Mutating a minibinder against an EthD domain-containing protein

The target is an EthD domain-containing protein from Gammaproteobacteria.

Target sequence: MMKLICIVKRLPELSYEEFLDHWCYQHADLIKKYADVLGINRYVQSQSIESREIQSQMTSLRNMTDFDFDGIAELWYPSLEIHLNSRNTLEGAQALEEIIADEKRFIDLSRSRMWYSCEYTVL

Starting binder: SKELRRQVKKVVDHFSDSVQRAINAVGNYASGQGLDTERFQELAKGVKPDMSNDEKADRLTAILEELMA

Modelled complex:
Amino acid sequence: MMKLICIVKRLPELSYEEFLDHWCYQHADLIKKYADVLGINRYVQSQSIESREIQSQMTSLRNMTDFDFDGIAELWYPSLEIHLNSRNTLEGAQALEEIIADEKRFIDLSRSRMWYSCEYTVL
Amino acid sequence: SKELRRQVKKVVDHFSDSVQRAINAVGNYASGQGLDTERFQELAKGVKPDMSNDEKADRLTAILEELMA
Repeated sequence: MMKLICIVKRLPELSYEEFLDHWCYQHADLIKKYADVLGINRYVQSQSIESREIQSQMTSLRNMTDFDFDGIAELWYPSLEIHLNSRNTLEGAQALEEIIADEKRFIDLSRSRMWYSCEYTVL
Repeated sequence: SKELRRQVKKVVDHFSDSVQRAINAVGNYASGQGLDTERFQELAKGVKPDMSNDEKADRLTAILEELMA
């Protein structure tokens, strides 16, 4: 099982509420539409808790620098091979264009990050 | 090939309103095949919005086949 982790920063012209509305409805529907084509087993959106006080209390105990992001998307695939192979078809390549085009409508991609990961369950 | 051209035509038809989105989608495929994506984008500049969908599909397929050679 392979997971893609995305740290998402919204476009600067969007309010947090506008970002969530697009992410939770329009973008989520697009992911559902293409989940089978792209080999996505599970998709989870983790929204940032909007409280500067609560967030700074945790990070100041550790002397962390500010990390300004709006949420995390997580996508599970059966394997890295299945993930890559879904994009090696024109149907998958078309789906990817629609996903990326929609990301550009609400995500500041230059300030966002993505990486492949493996899970090790401790608890 | 005839099968590649058929699949490219489906993509072109899907993005009938935007030649750039069709180019982007076929470019995603080229990238997934390990082809030279900078070269693909340069050659794809010759694919124009006023072309028929059949001509767009023919040209994009030819570009892919050239890069695969």

All structures and effects on binding here are a prediction model's estimates, and none has been measured.

1. R21K/Y29L is predicted to be severely damaging, and the starting design remains the incumbent. Binder R21 makes a salt bridge to target E97, while binder Y29 rests against target N88, T89 and L90. The mutant cannot be placed reliably, perhaps because lysine has less reach than arginine or leucine covers less surface than tyrosine.

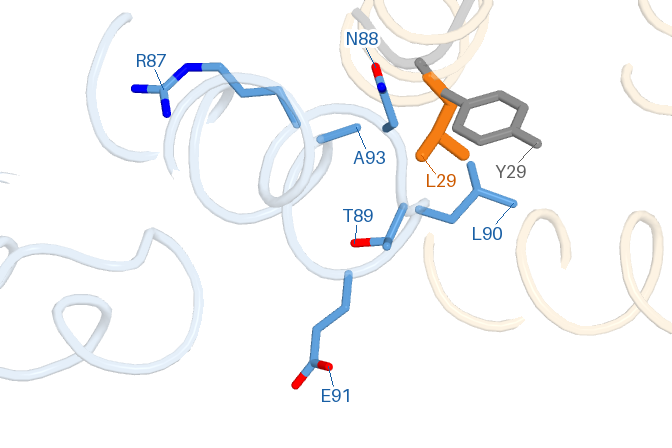
Y29L overlaid on the incumbent's pose, with the old side chain gray, the new one orange and target residues, including N88, T89 and L90, blue. Dashes in these pictures mark polar contacts in a single prediction; the description keeps to bonds found in a majority of the models.

2. V11F/R21K scores far below the incumbent. V11, on the binder's first helix, touches target L90, where a phenyl ring may be too bulky. No dependable complex emerges, so crowding cannot be separated from the recurring R21K.

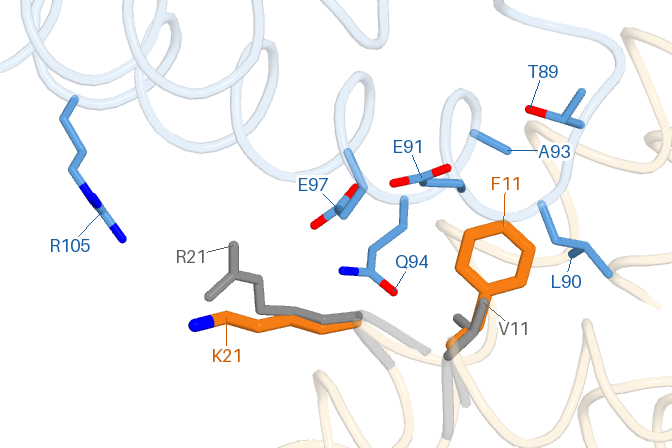
V11F/R21K overlaid on the incumbent's pose, near target L90, Q94 and E97.

3. R21Q/Y29A gives a large predicted loss. Glutamine lacks the charge that pairs with target E97, and alanine removes the ring lying across target N88 to L90. Either could explain why the binding mode becomes uncertain.

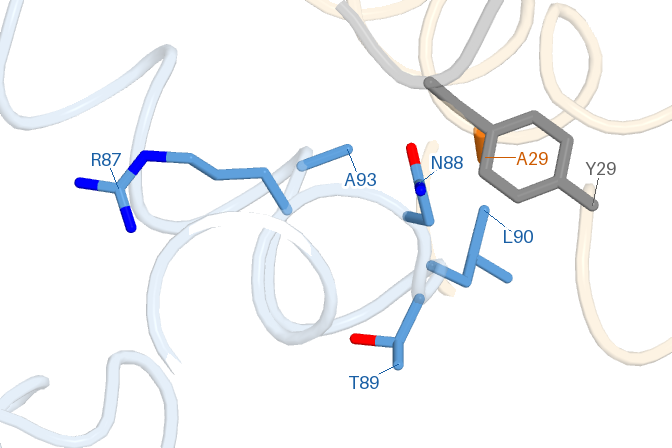
Y29A beside target N88, T89 and L90.

4. F15Y/G32A is predicted to be advantageous and becomes the incumbent. In the binder's loop, Y15 keeps the ring's contacts with target Q94, E97 and E98, adding hydrogen bonds to the Q94 backbone and to E98. On the second helix, A32 sits against target R87 and N88, where glycine only grazed N88. Binder R21 also gains a salt bridge to target E98, though binder H14 loses its hydrogen bond to target Q94. Both added polar bonding and closer packing may contribute.

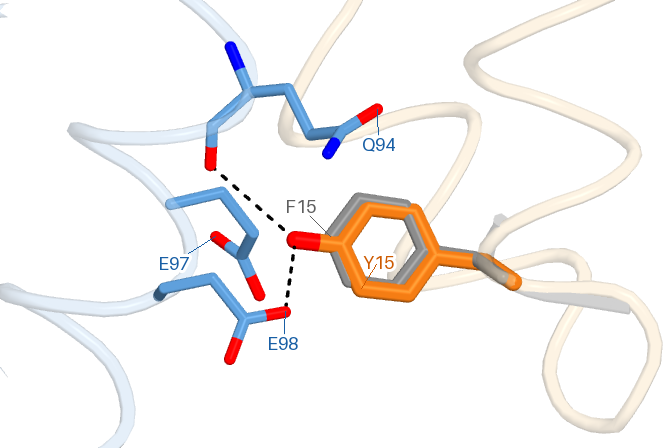
F15Y among target Q94, E97 and E98.

5. Y15F/N28M is predicted to be tolerated, scoring about level, and is not kept. Position 15 loses its hydrogen bonds. Binder N28 bonded to the backbone of target A93, whereas M28 lies along target L96, E97 and I100. The new nonpolar contact may offset the lost bonds, or those bonds may matter little.

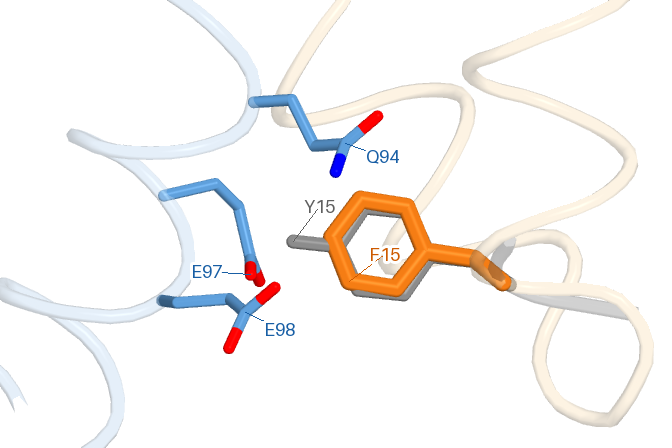
Y15F with target Q94, E97 and E98.

6. L4F/N24D is far less likely to bind, by the model, which finds no convincing arrangement. Binder N24 touches target E97, so aspartate would plausibly be repelled. Binder L4 only skims target L90, and the effect of enlarging it is unclear.

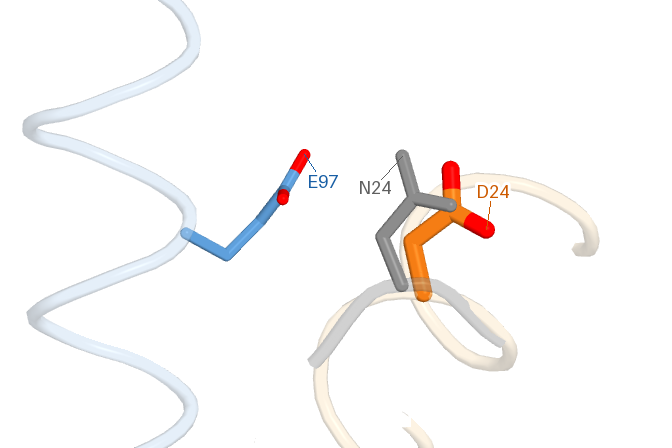
N24D next to target E97.

7. Q7Y/Y29R brings a steep predicted loss. Binder Q7 and Y29 both contact target L90, and a flexible, charged arginine seems a poor substitute for a ring beside that leucine. The mutant's placement is too uncertain to check this.

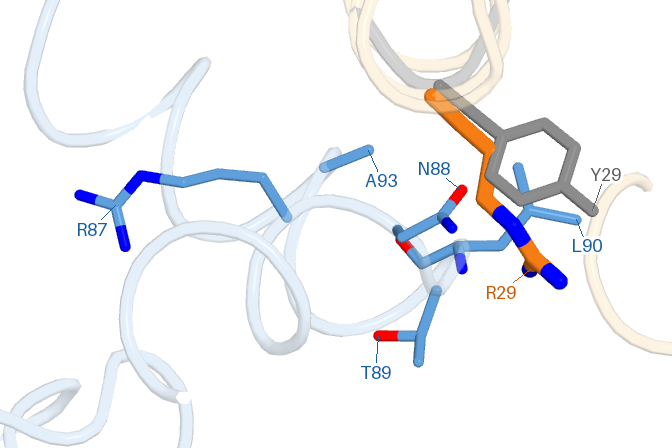
Y29R superimposed on the incumbent's pose, by target N88, T89 and L90.

8. Q7V/A32Y is predicted to be strongly damaging, leaving no credible complex. Valine shortens a side chain that reaches target L90, while tyrosine may overfill the spot where binder A32 meets target R87 and N88.

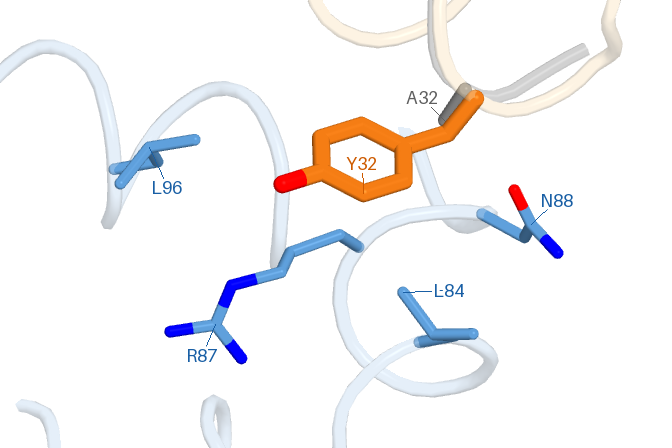
A32Y near target L84, R87, N88 and L96.

9. H14K/V26L falls far below the incumbent. Binder H14 touches target Q94 and hydrogen-bonds to E98, while binder V26 hardly reaches target L90. Lysine might seem suited to the glutamate, but no trustworthy pose results, and the contacts do not explain why.

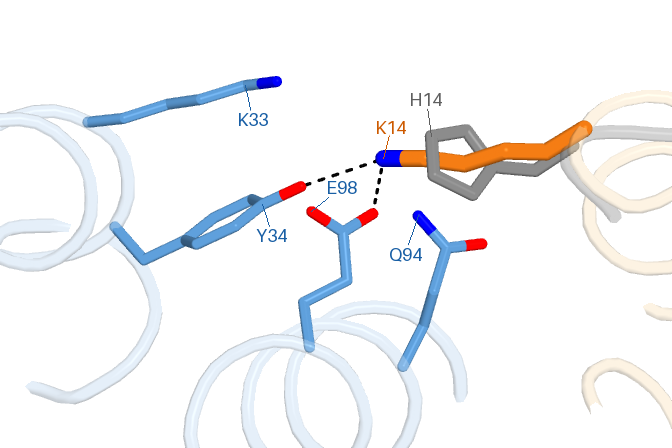
H14K among target K33, Y34, Q94 and E98.

10. With N24K/Y29M, the predicted loss is large and the docking unresolved. Lysine could in principle pair with target E97, but any such benefit may be outweighed by losing the binder's flat ring over target N88 to L90.

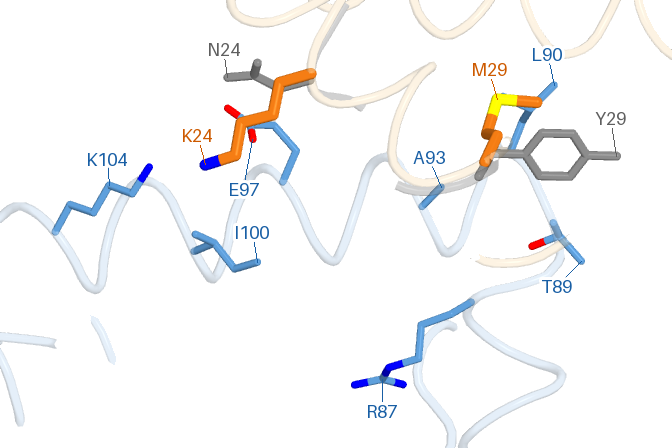
N24K/Y29M overlaid on the incumbent's pose, near target T89, L90, E97 and I100.

11. Q7M/N24D is much less likely to bind, by the model. Methionine ought to be compatible with target L90, yet the binder finds no clear position. Suspicion again falls on aspartate beside target E97, although N24D has not been isolated.

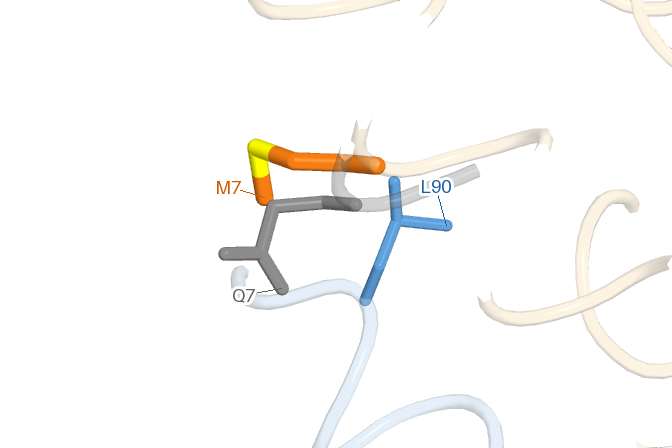
Q7M beside target L90.

12. L4I/Y29N scores far below the incumbent, without a reliable pose. L4I is a mild change at the fringe of the interface, so the likelier cause is small, polar asparagine failing to cover target N88 to L90.

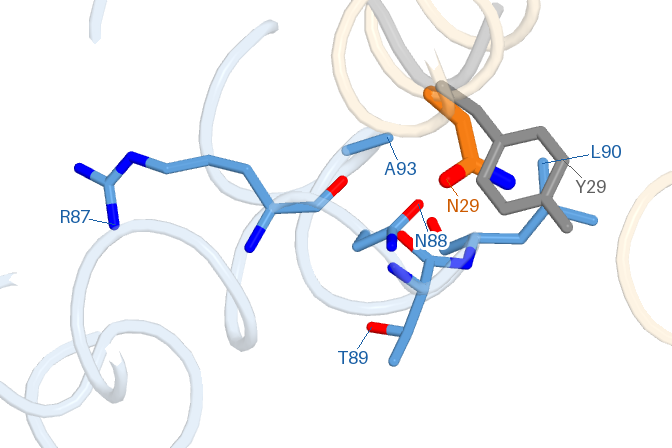
Y29N superimposed on the incumbent's pose, with target N88, T89 and L90.

13. Q7K/Y29R is predicted to be highly damaging. Both mutations put positive charges where neutral side chains met target L90, a leucine that offers them no partner. The complex is too uncertain to show new contacts.

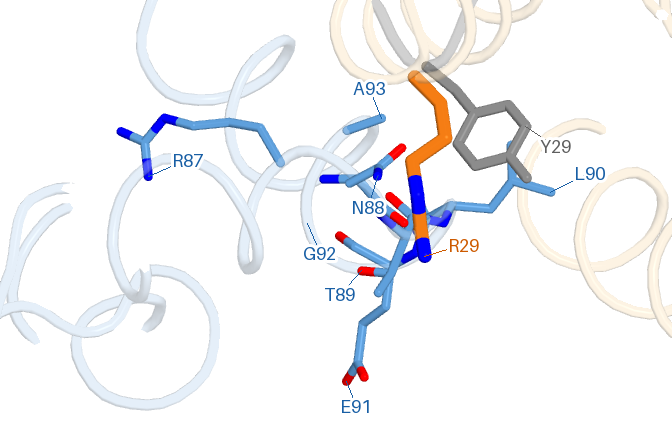
Y29R overlaid on the incumbent's pose, along target R87 to A93.

14. H14Y/N28Y yields a predicted gain and takes over as incumbent, retaining F15Y/G32A. Binder Y14 hydrogen-bonds to target Y34 in place of histidine's bond to E98, and leans on target Q94 and E98. Binder Y28 gives up the backbone bond to target A93, but keeps touching A93 and L96 and extends to E97 and I100. Broader ring contact probably helps, though neither mutation can be credited alone.

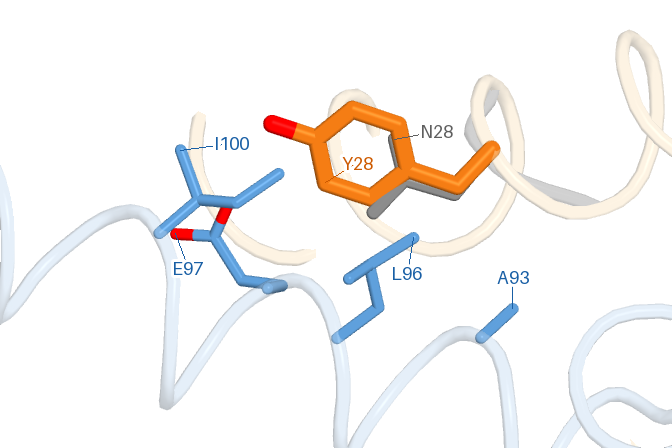
N28Y against target A93, L96, E97 and I100.

15. For L4W/Y15H, the model predicts a large loss. Binder W4, like leucine before it, scarcely meets target L90. Binder H15 hydrogen-bonds to target Q94 and E97, but loses tyrosine's packing against E97 and E98 and its bond to E98. This suggests that hydrogen bonds cannot replace the larger ring's coverage.

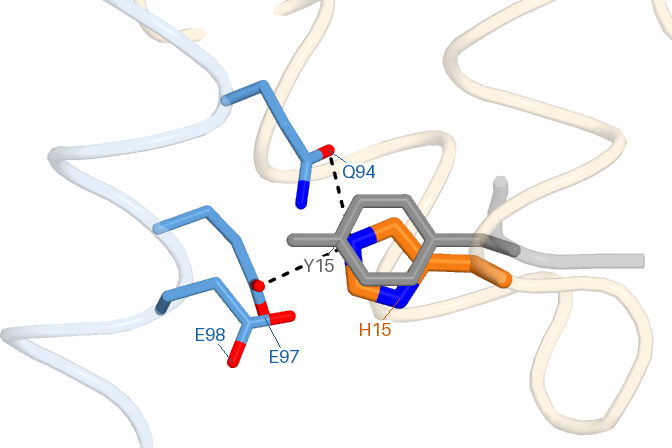
Y15H beside target Q94, E97 and E98.

16. Y14I/N24A scores below the incumbent. Binder I14 still touches target Q94 but loses the bond to Y34 and the contact with E98, while binder A24 only brushes target E97. The thinner interface is a plausible cause.

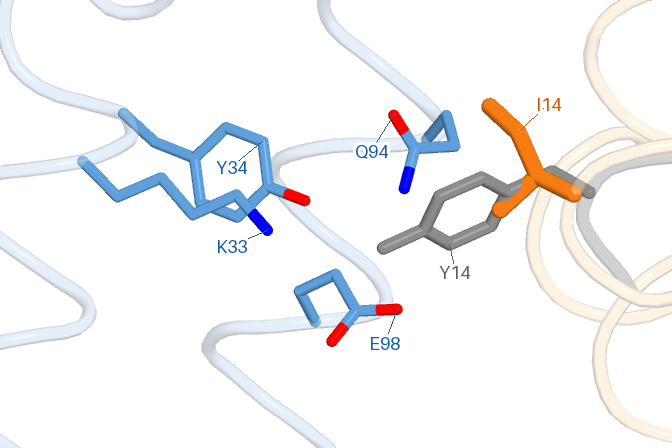
Y14I near target K33, Y34, Q94 and E98.

17. N24F/Y28I makes binding far less likely, by the model. Binder F24 contacts target E97 and I100, while binder I28 trades target I100 for R87. Elsewhere, binder Y15 lets go of target E98, and binder Q33 loses its hydrogen bond to target N88. The new nonpolar contacts may come at the cost of the wider fit.

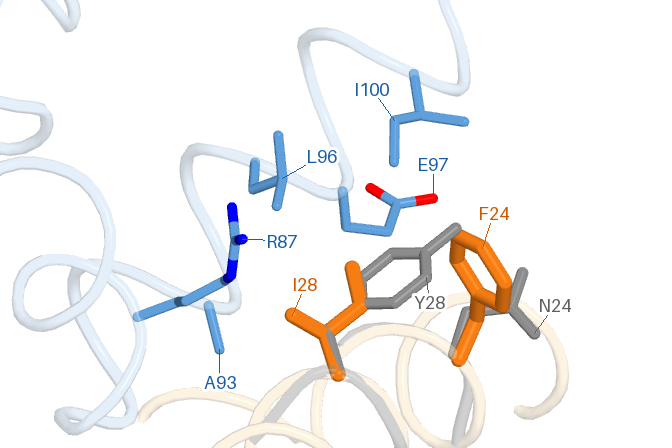
N24F/Y28I with target R87, A93, L96, E97 and I100.

18. R21F/Y29F is predicted to be very damaging, with no well-defined complex. Binder F21 cannot form salt bridges to target E97 and E98. That looks more serious than removing binder Y29's hydroxyl, but the pairing leaves it unknown whether F29 alone would do.

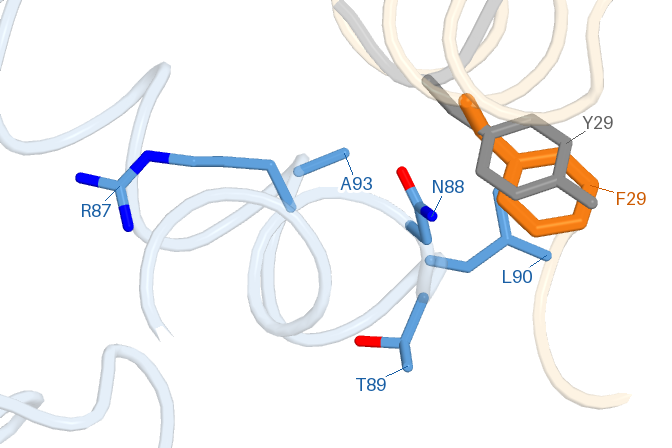
Y29F by target N88, T89 and L90.

19. K10L/R21I produces a heavy predicted loss, and the binder's placement becomes unreliable. Binder K10 has only marginal contact with target Q94, so losing arginine's pairing with target E97 and E98 is the more plausible explanation.

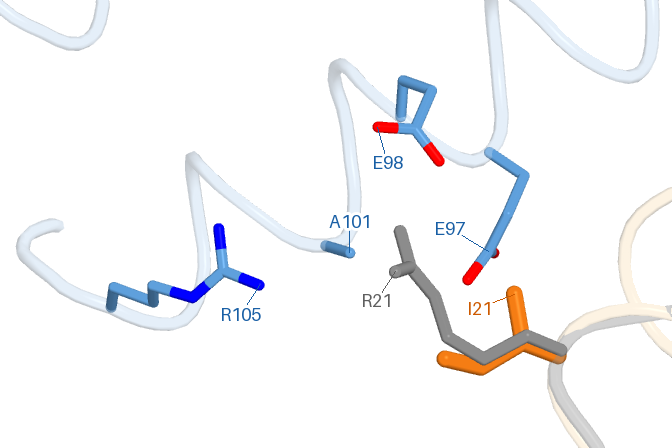
R21I overlaid on the incumbent's pose, near target E97, E98, A101 and R105.

The best design is mutant 14, carrying H14Y/F15Y/N28Y/G32A. It scores far above the start and has a confidently predicted interface.

Final binder: SKELRRQVKKVVDYYSDSVQRAINAVGYYASAQGLDTERFQELAKGVKPDMSNDEKADRLTAILEELMA

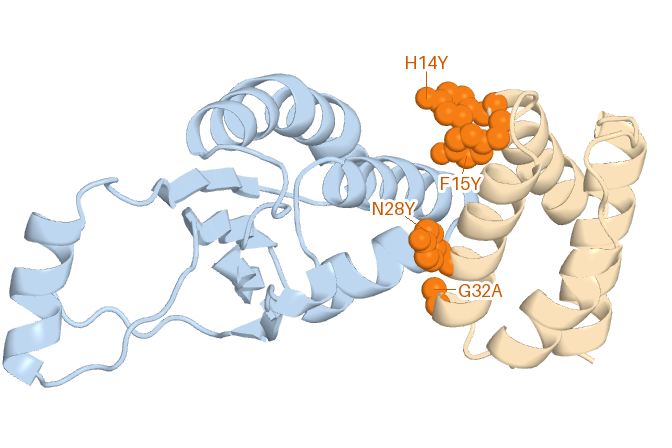
The final complex, with the target pale blue, the binder pale orange and the H14Y/F15Y/N28Y/G32A side chains as orange spheres.

The predictions favor aromatic coverage of the target's helical surface, with a positive charge facing its glutamates. On the binder, that means Y14 reaching target Y34, Y15 across target Q94, E97 and E98, and Y28 over target A93, L96 and I100. Phenylalanine at 15 is also tolerated alongside M28.

They also favor keeping binder R21 opposite target E97 and E98, and binder Y29 over target N88 to L90. Every replacement of either comes with a large predicted loss, though always beside a second mutation. Binder Q7, V8 and V11 complete an uncharged surround for target L90. Small binder A32 and polar Q33 meet target N88, while neutral binder N24 and small A25 sit against target E97.

By the model, the changes to avoid are charges around target L90, an acid at binder position 24, a bulky side chain at 11 or 32, and trading the tyrosines at 14 or 28 for isoleucine, or the one at 15 for histidine. Each of these warnings is an inference from paired mutations.